Interviewer: The target is a coil containing protein from Burkholderiaceae, with this sequence: MNHHQLEKDIEHLEHVIARLSGNDRIPLSYWRNRVDSVSSANLVPSQAQRVKRMSEALCELEARAKERV

The starting binder is a nanobody, numbered sequentially along its chain: QLQLVESGGGLVQAGGSLRLSCTASGRVGLMGWFRQGPGKEREFVASIRWSDGFTYYADSVKGRFTISRDNAKNTLYLQMNSLKSEDTAVYYCAKPGLDYYYDDDDEDYDEDVWGKGTRVTVSS

Designer: All structures and binding effects here are computed predictions, not measurements.

Interviewer: Could leucine in place of Phe54, in the binder's CDR2 loop, cost it some grip on the target?

Designer: No, the predicted grip stays about as before. Phe54 rests against the target's Met1, while leucine finds no lasting partner, so that contact seems to matter little. The starting design remains the incumbent, the best so far.

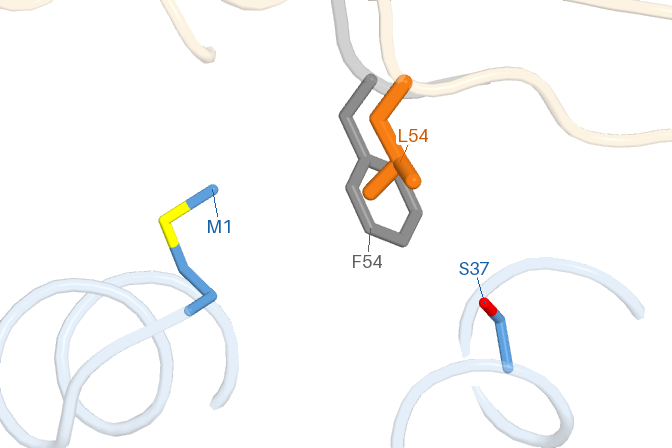
Leucine (orange) in place of Phe54 (gray), with the target's Met1 and Ser37 (blue). The close-ups each come from a single predicted structure, whose polar contacts are dashed; the text follows the consensus of the predictions, so the two can differ.

Interviewer: Is threonine in place of Leu30, in CDR1, expected to increase the binder's affinity?

Designer: Yes, an increase is expected. Leucine packs against the target's Tyr30, whereas the smaller, more polar threonine only grazes it, so the contacts do not explain the gain. The substitution is kept in the new incumbent.

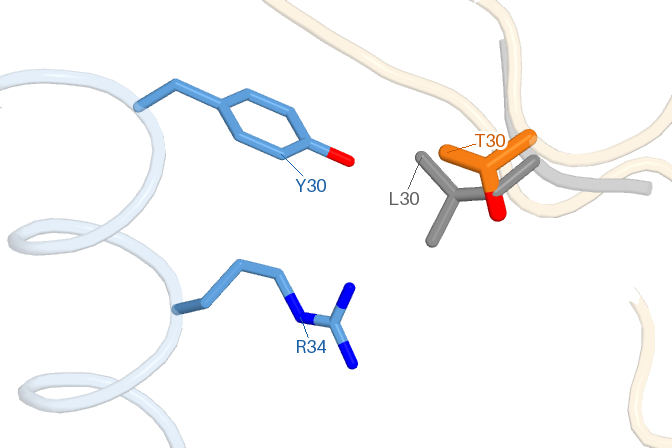
Threonine in place of Leu30, with the target's Tyr30 and Arg34.

Interviewer: Is binding lower or higher with aspartate in place of Leu98, in the binder's CDR3?

Designer: Lower, by prediction. Leucine lies against the target's Val16 and Trp31 and makes a backbone hydrogen bond to its His12. Aspartate bonds to and leans on His12 but gives up both hydrophobic partners. The binder's Asp99 also loses hydrogen bonds to the target's His12 and Tyr30, which may add to the cost. The incumbent stands.

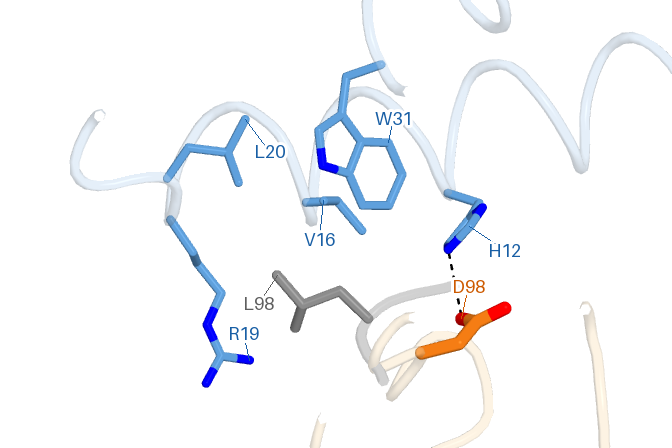
Aspartate in place of Leu98, with the target's His12, Val16 and Trp31.

Interviewer: How does aspartate in place of Tyr56, at the far edge of CDR2, alter the way the binder recognises the target?

Designer: Predicted recognition worsens greatly. Tyrosine lies against Arg34 and Ser37 on a target helix, while aspartate only brushes Asn33 and Ser37 there. The binder's Leu98 also loses its backbone bond to the target's His12. A short carboxylate probably cannot replace the ring's broad surface.

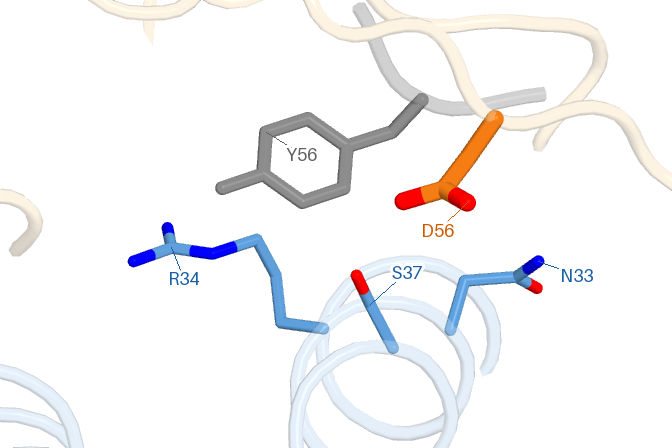
Aspartate in place of Tyr56, with the target's Asn33, Arg34 and Ser37.

Interviewer: Could proline in place of Gly97, in CDR3, loosen the binder's grip?

Designer: No, the modelled grip tightens. Glycine has no stable contact, whereas proline sits against the target's Trp31 and may stiffen the loop. The binder's Asp112 gains a salt bridge and a backbone hydrogen bond to the target's Arg25, and the binder's Arg42 no longer sits close to that like charge. These gains apparently outweigh two losses, the binder's Leu98 packing against target Trp31 and a hydrogen bond from its Asp99 to target His12. Pro97 joins the incumbent.

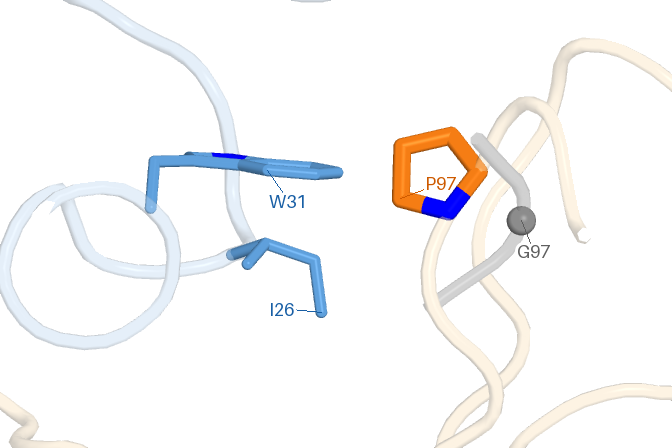
Proline in place of Gly97, with the target's Ile26 and Trp31.

Interviewer: Is lysine in place of Asp112, late in the binder's CDR3, expected to raise affinity?

Designer: No, a large decrease is expected. Aspartate packs against Arg25 and Ile26 in a target loop, holding Arg25 through the salt bridge and backbone bond. Lysine keeps only the packing with Arg25, and its positive charge probably suits that neighbour poorly.

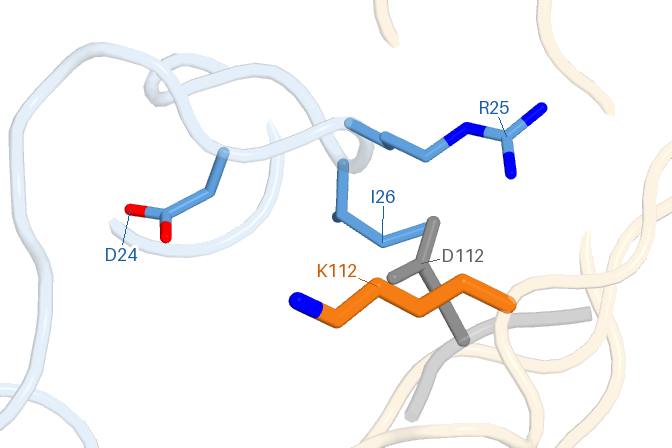
Lysine in place of Asp112, with the target's Asp24, Arg25 and Ile26.

Interviewer: With Pro97 now in the binder, is binding lower or higher with aspartate in place of Leu98?

Designer: Higher, in this prediction. Leucine has a backbone bond to the target's His12 and touches its Val16, while aspartate merely skims His12, so the contacts do not account for the gain. However, leucine has already lost the target's Trp31 in this background, so replacing it may cost less than in the earlier trial. The incumbent now carries Thr30, Pro97 and Asp98.

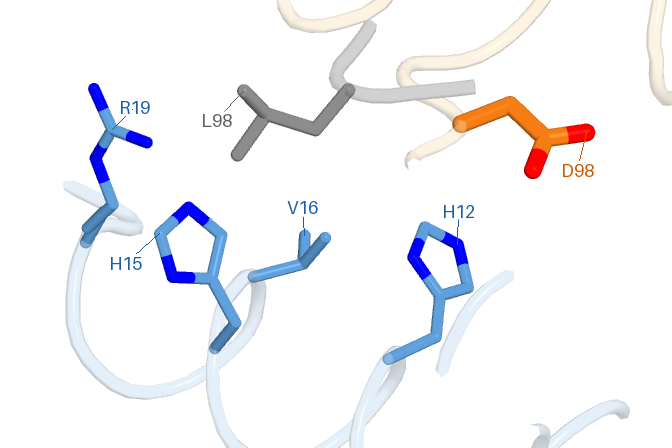
Aspartate in place of Leu98, with the target's His12, His15, Val16 and Arg19.

Interviewer: How does glutamate in place of the binder's Asp112 alter recognition?

Designer: Recognition worsens in the model. Glutamate keeps the charge and still meets the target's Ile26, but loses the salt bridge and backbone bond to its Arg25. The binder's Arg42 now bonds to that arginine's backbone, bringing like charges together. One extra methylene seems enough to spoil the fit.

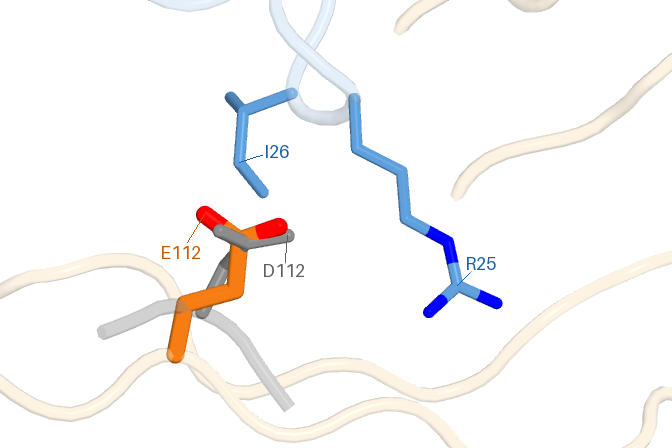
Glutamate in place of Asp112, with the target's Arg25 and Ile26.

Interviewer: Could tyrosine in place of Pro97 cost the binder some grip?

Designer: Yes, the predicted grip loosens. Tyrosine keeps the contact with the target's Trp31 and even reaches its Val16, so lost packing is not the evident cause. Proline's restraint on the backbone may be worth more than the added surface, and Pro97 stays.

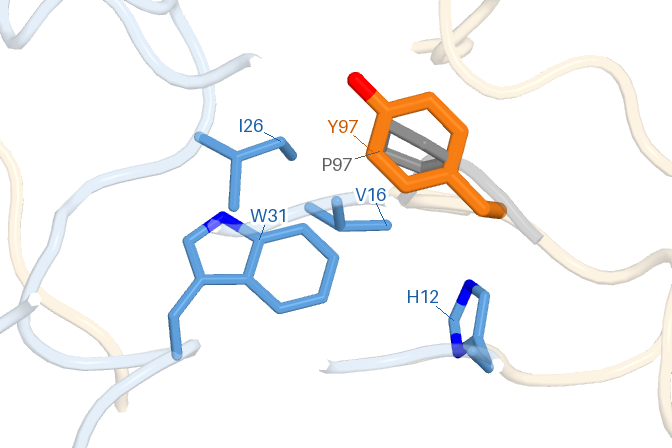
Tyrosine in place of Pro97, with the target's Val16 and Trp31.

Interviewer: Should we expect glutamate in place of the binder's Tyr56 to increase affinity?

Designer: No, a decrease is expected. Glutamate makes a hydrogen bond to the target's Ser37 but lacks the ring's packing against that residue and Arg34. Neither acid tried here forms a salt bridge with the target's Arg34, which suggests that this spot rewards packing over negative charge.

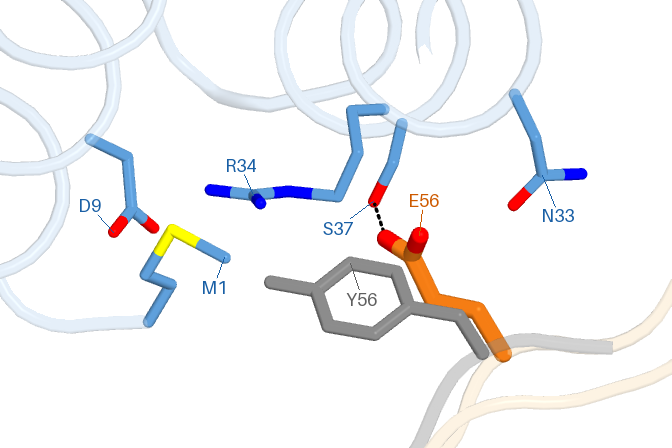
Glutamate in place of Tyr56, with the target's Asn33, Arg34 and Ser37.

Interviewer: Is binding lower or higher with glutamine in place of the binder's Asp112?

Designer: Lower, as computed. The neutral amide stays against the target's Ile26 but lets go of its Arg25, which again has the binder's Arg42 nearby. A salt bridge appears between the binder's Asp99 and the target's Arg34, apparently without making up the loss.

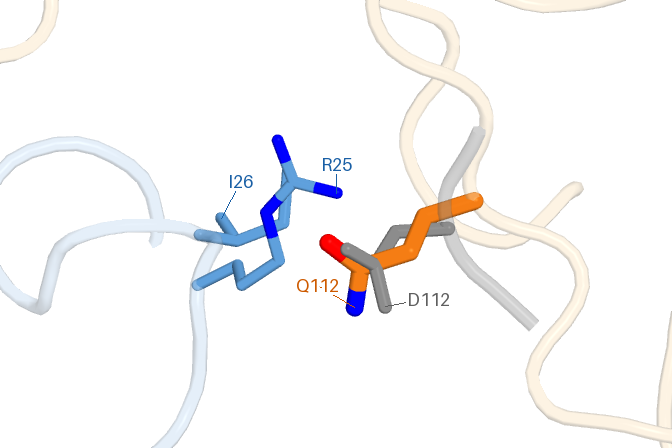
Glutamine in place of Asp112, with the target's Arg25 and Ile26.

Interviewer: How does lysine in place of Arg49, in the binder's CDR2, change recognition?

Designer: Predicted recognition worsens. Both side chains form a salt bridge with Asp9 on a target helix, and both sit near the target's positive Arg34. Only arginine also packs against the target's Gln5, so its longer reach and flat guanidinium group probably contribute something beyond charge.

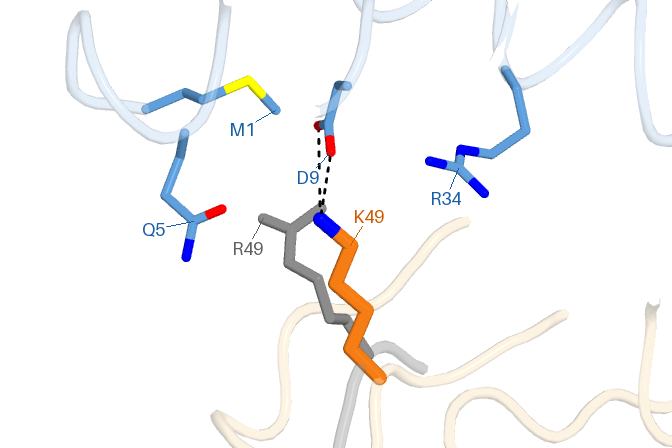
Lysine in place of Arg49, with the target's Gln5, Asp9 and Arg34.

Interviewer: Could glycine in place of Arg49 weaken the binder's hold?

Designer: Yes, the modelled hold loosens sharply. Without a side chain, the position loses both the target's Gln5 and its Asp9. Lysine keeps the salt bridge and suffers less, which points to that charge pair as an important anchor.

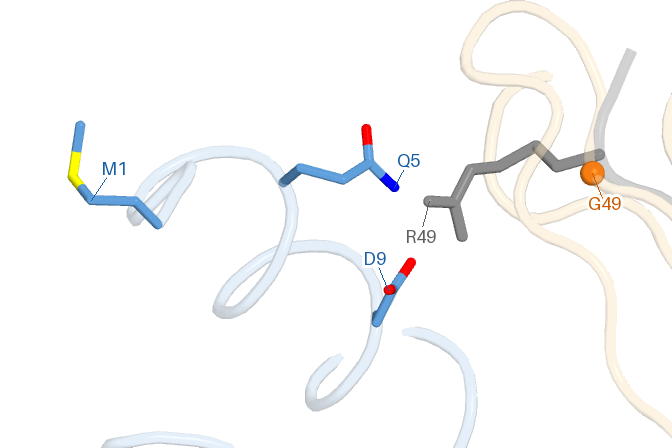
Glycine in place of Arg49, with the target's Met1, Gln5 and Asp9.

Interviewer: Is arginine in place of the binder's Asp112 expected to increase affinity?

Designer: No, a steep drop is expected. Aspartate's contacts with the target's Arg25 and Ile26 disappear, and arginine settles on nothing else. As with lysine here, repulsion from Arg25 is a likely contributor.

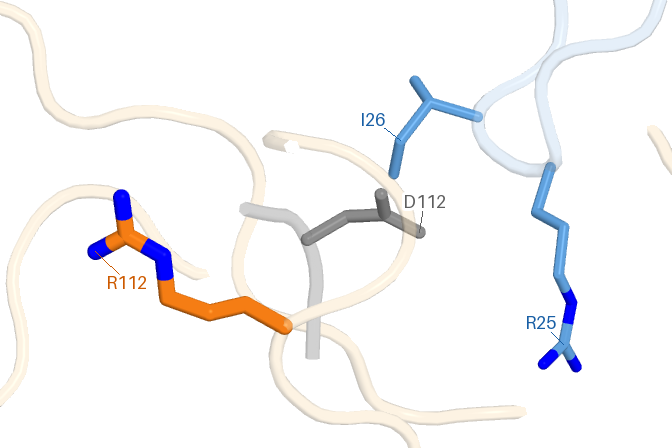
Arginine in place of Asp112, with the target's Arg25 and Ile26.

Interviewer: Is binding lower or higher with isoleucine in place of the binder's Thr30?

Designer: Neither; predicted binding is essentially the same. Both graze the target's Tyr30, and isoleucine also brushes its Arg34, while the binder's Asp112 loses its packing against target Arg25. Threonine and isoleucine both branch at the beta carbon, unlike leucine, so shape may matter more than polarity here. The incumbent keeps Thr30.

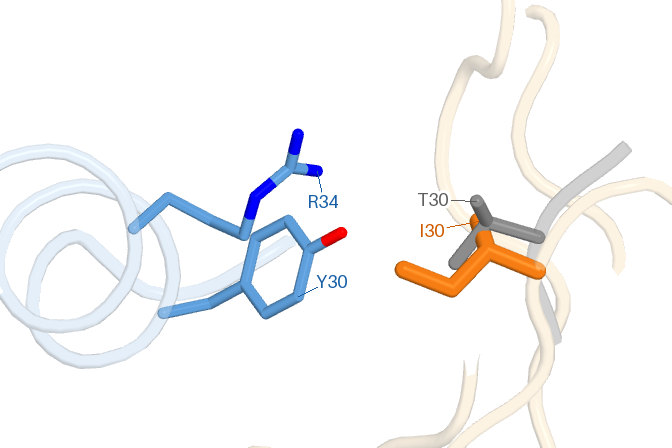
Isoleucine in place of Thr30, with the target's Tyr30 and Arg34.

Interviewer: How does asparagine in place of the binder's Phe54 affect recognition?

Designer: Modelled recognition is about unchanged. In the incumbent, phenylalanine makes only glancing contact with the target's Ser37, and asparagine has no persistent partner. Together with the leucine trial, this suggests a tolerant position at the rim of the interface. Phe54 stays.

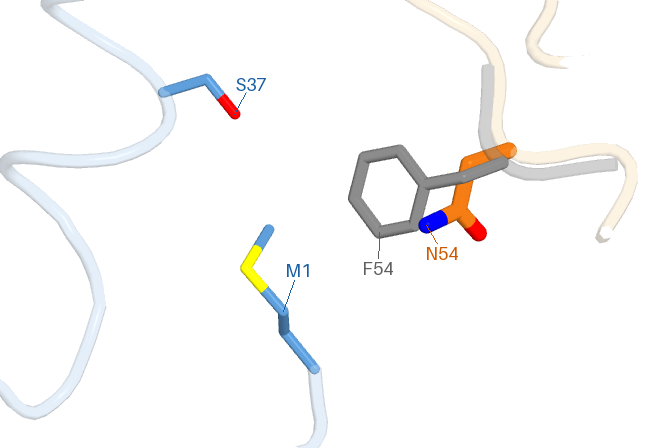
Asparagine in place of Phe54, with the target's Met1 and Ser37.

Interviewer: Could leucine in place of Arg49 cost the binder some of its grip?

Designer: Yes, the predicted grip loosens greatly. Leucine hardly reaches the target's Gln5, Asp9 and Arg34, and it cannot form arginine's salt bridge. Hydrophobic bulk seems no substitute for a long, positive side chain at this polar patch.

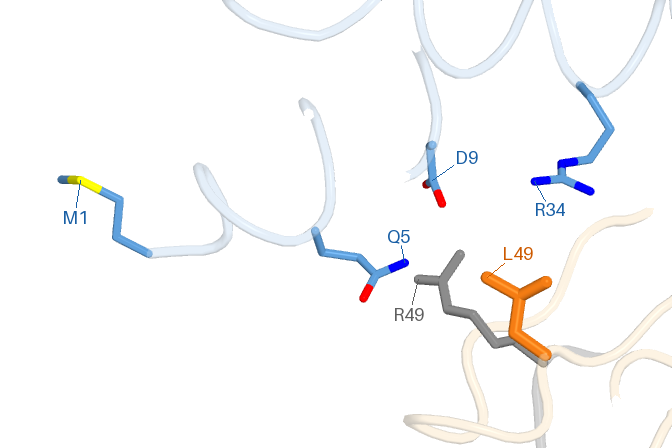
Leucine in place of Arg49, with the target's Gln5, Asp9 and Arg34.

Interviewer: Is tyrosine in place of the binder's Asp112 expected to improve affinity?

Designer: No, a large decrease is expected. Tyrosine still lies against the target's Arg25 and Ile26 and makes a hydrogen bond to Arg25, while the binder's Arg42 and Trp114 gain contact with target Pro27. But the salt bridge and backbone bond are gone, and the added packing apparently cannot replace them.

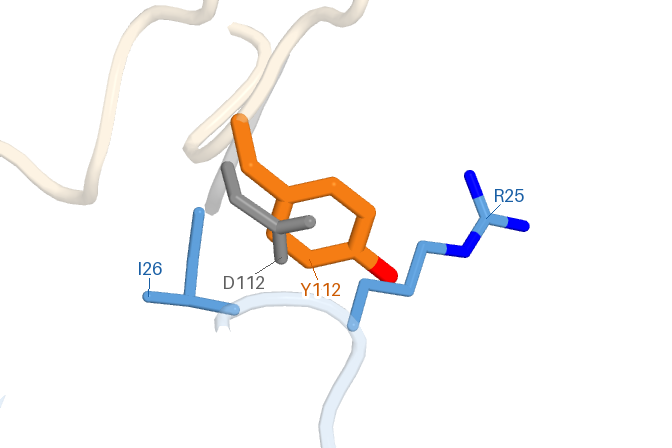
Tyrosine in place of Asp112, with the target's Arg25 and Ile26.

Interviewer: Is binding lower or higher with histidine in place of Ser47, where the binder's framework leads into CDR2?

Designer: Much lower, by prediction. Serine only just meets the target's Tyr30. Histidine presses against both Tyr30 and Arg34 of the target, and the binder's Tyr56 loses its own packing against that arginine. The larger ring may crowd out a more useful neighbour, and Ser47 stays.

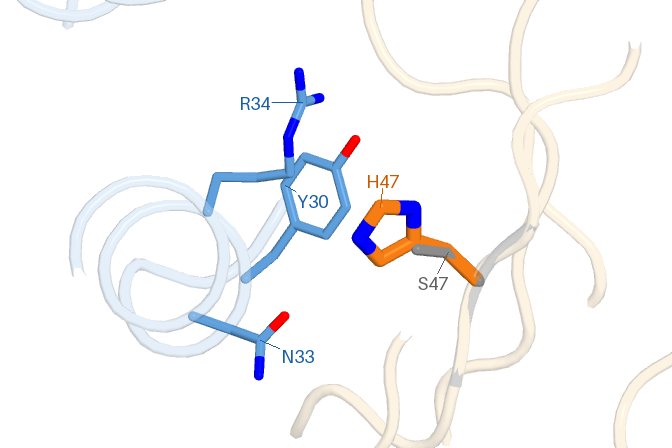
Histidine in place of Ser47, with the target's Tyr30, Asn33 and Arg34.

Interviewer: Which design comes out best overall?

Designer: It is the incumbent with threonine in place of Leu30, proline in place of Gly97 and aspartate in place of Leu98. It is predicted to bind far better than the start, and its interface is modelled with confidence. Its sequence is: QLQLVESGGGLVQAGGSLRLSCTASGRVGTMGWFRQGPGKEREFVASIRWSDGFTYYADSVKGRFTISRDNAKNTLYLQMNSLKSEDTAVYYCAKPPDDYYYDDDDEDYDEDVWGKGTRVTVSS

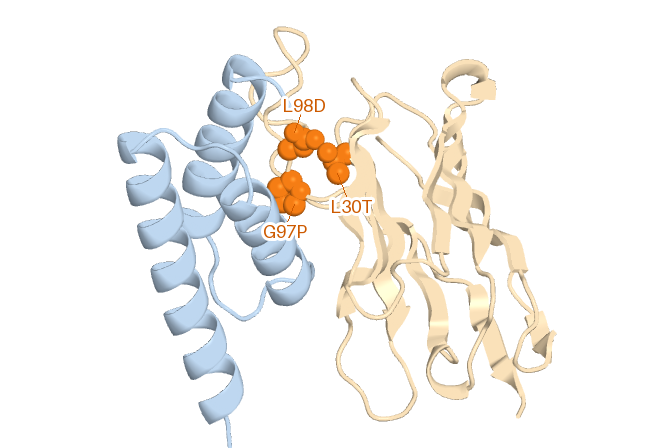
The whole final complex, with the target pale blue, the binder pale orange and the side chains that differ from the start as orange spheres.

Interviewer: What does this target want from a binder?

Designer: The predictions favor two closely fitted charge pairs and an aromatic contact. The binder's Arg49 pairs with target Asp9, its Asp112 pairs with target Arg25, and its Tyr56 covers target Arg34 and Ser37. They also favor proline at binder position 97, against target Trp31, a small residue at 47 and a beta-branched one at 30. Aspartate at 98 helps only in the background containing Pro97, while position 54 tolerates both replacements tried.

Around these, the binder's Phe34, Phe44, Pro96 and Trp114 cover the target surface that includes Ile26, Pro27 and Tyr30. Its Phe44, Tyr57 and Asp99 make backbone hydrogen bonds to target Ser29, Asn33 and His12 respectively, and its Tyr100 rests against target Lys8, though no trial varies these residues.

The predictions argue against acids at binder position 56, histidine's bulk at 47, tyrosine at 97, uncharged residues at 49, and positive or aromatic residues at 112. Even lysine at 49 or glutamate at 112 lowers predicted binding, so these anchors appear to need a matching shape as well as a matching charge.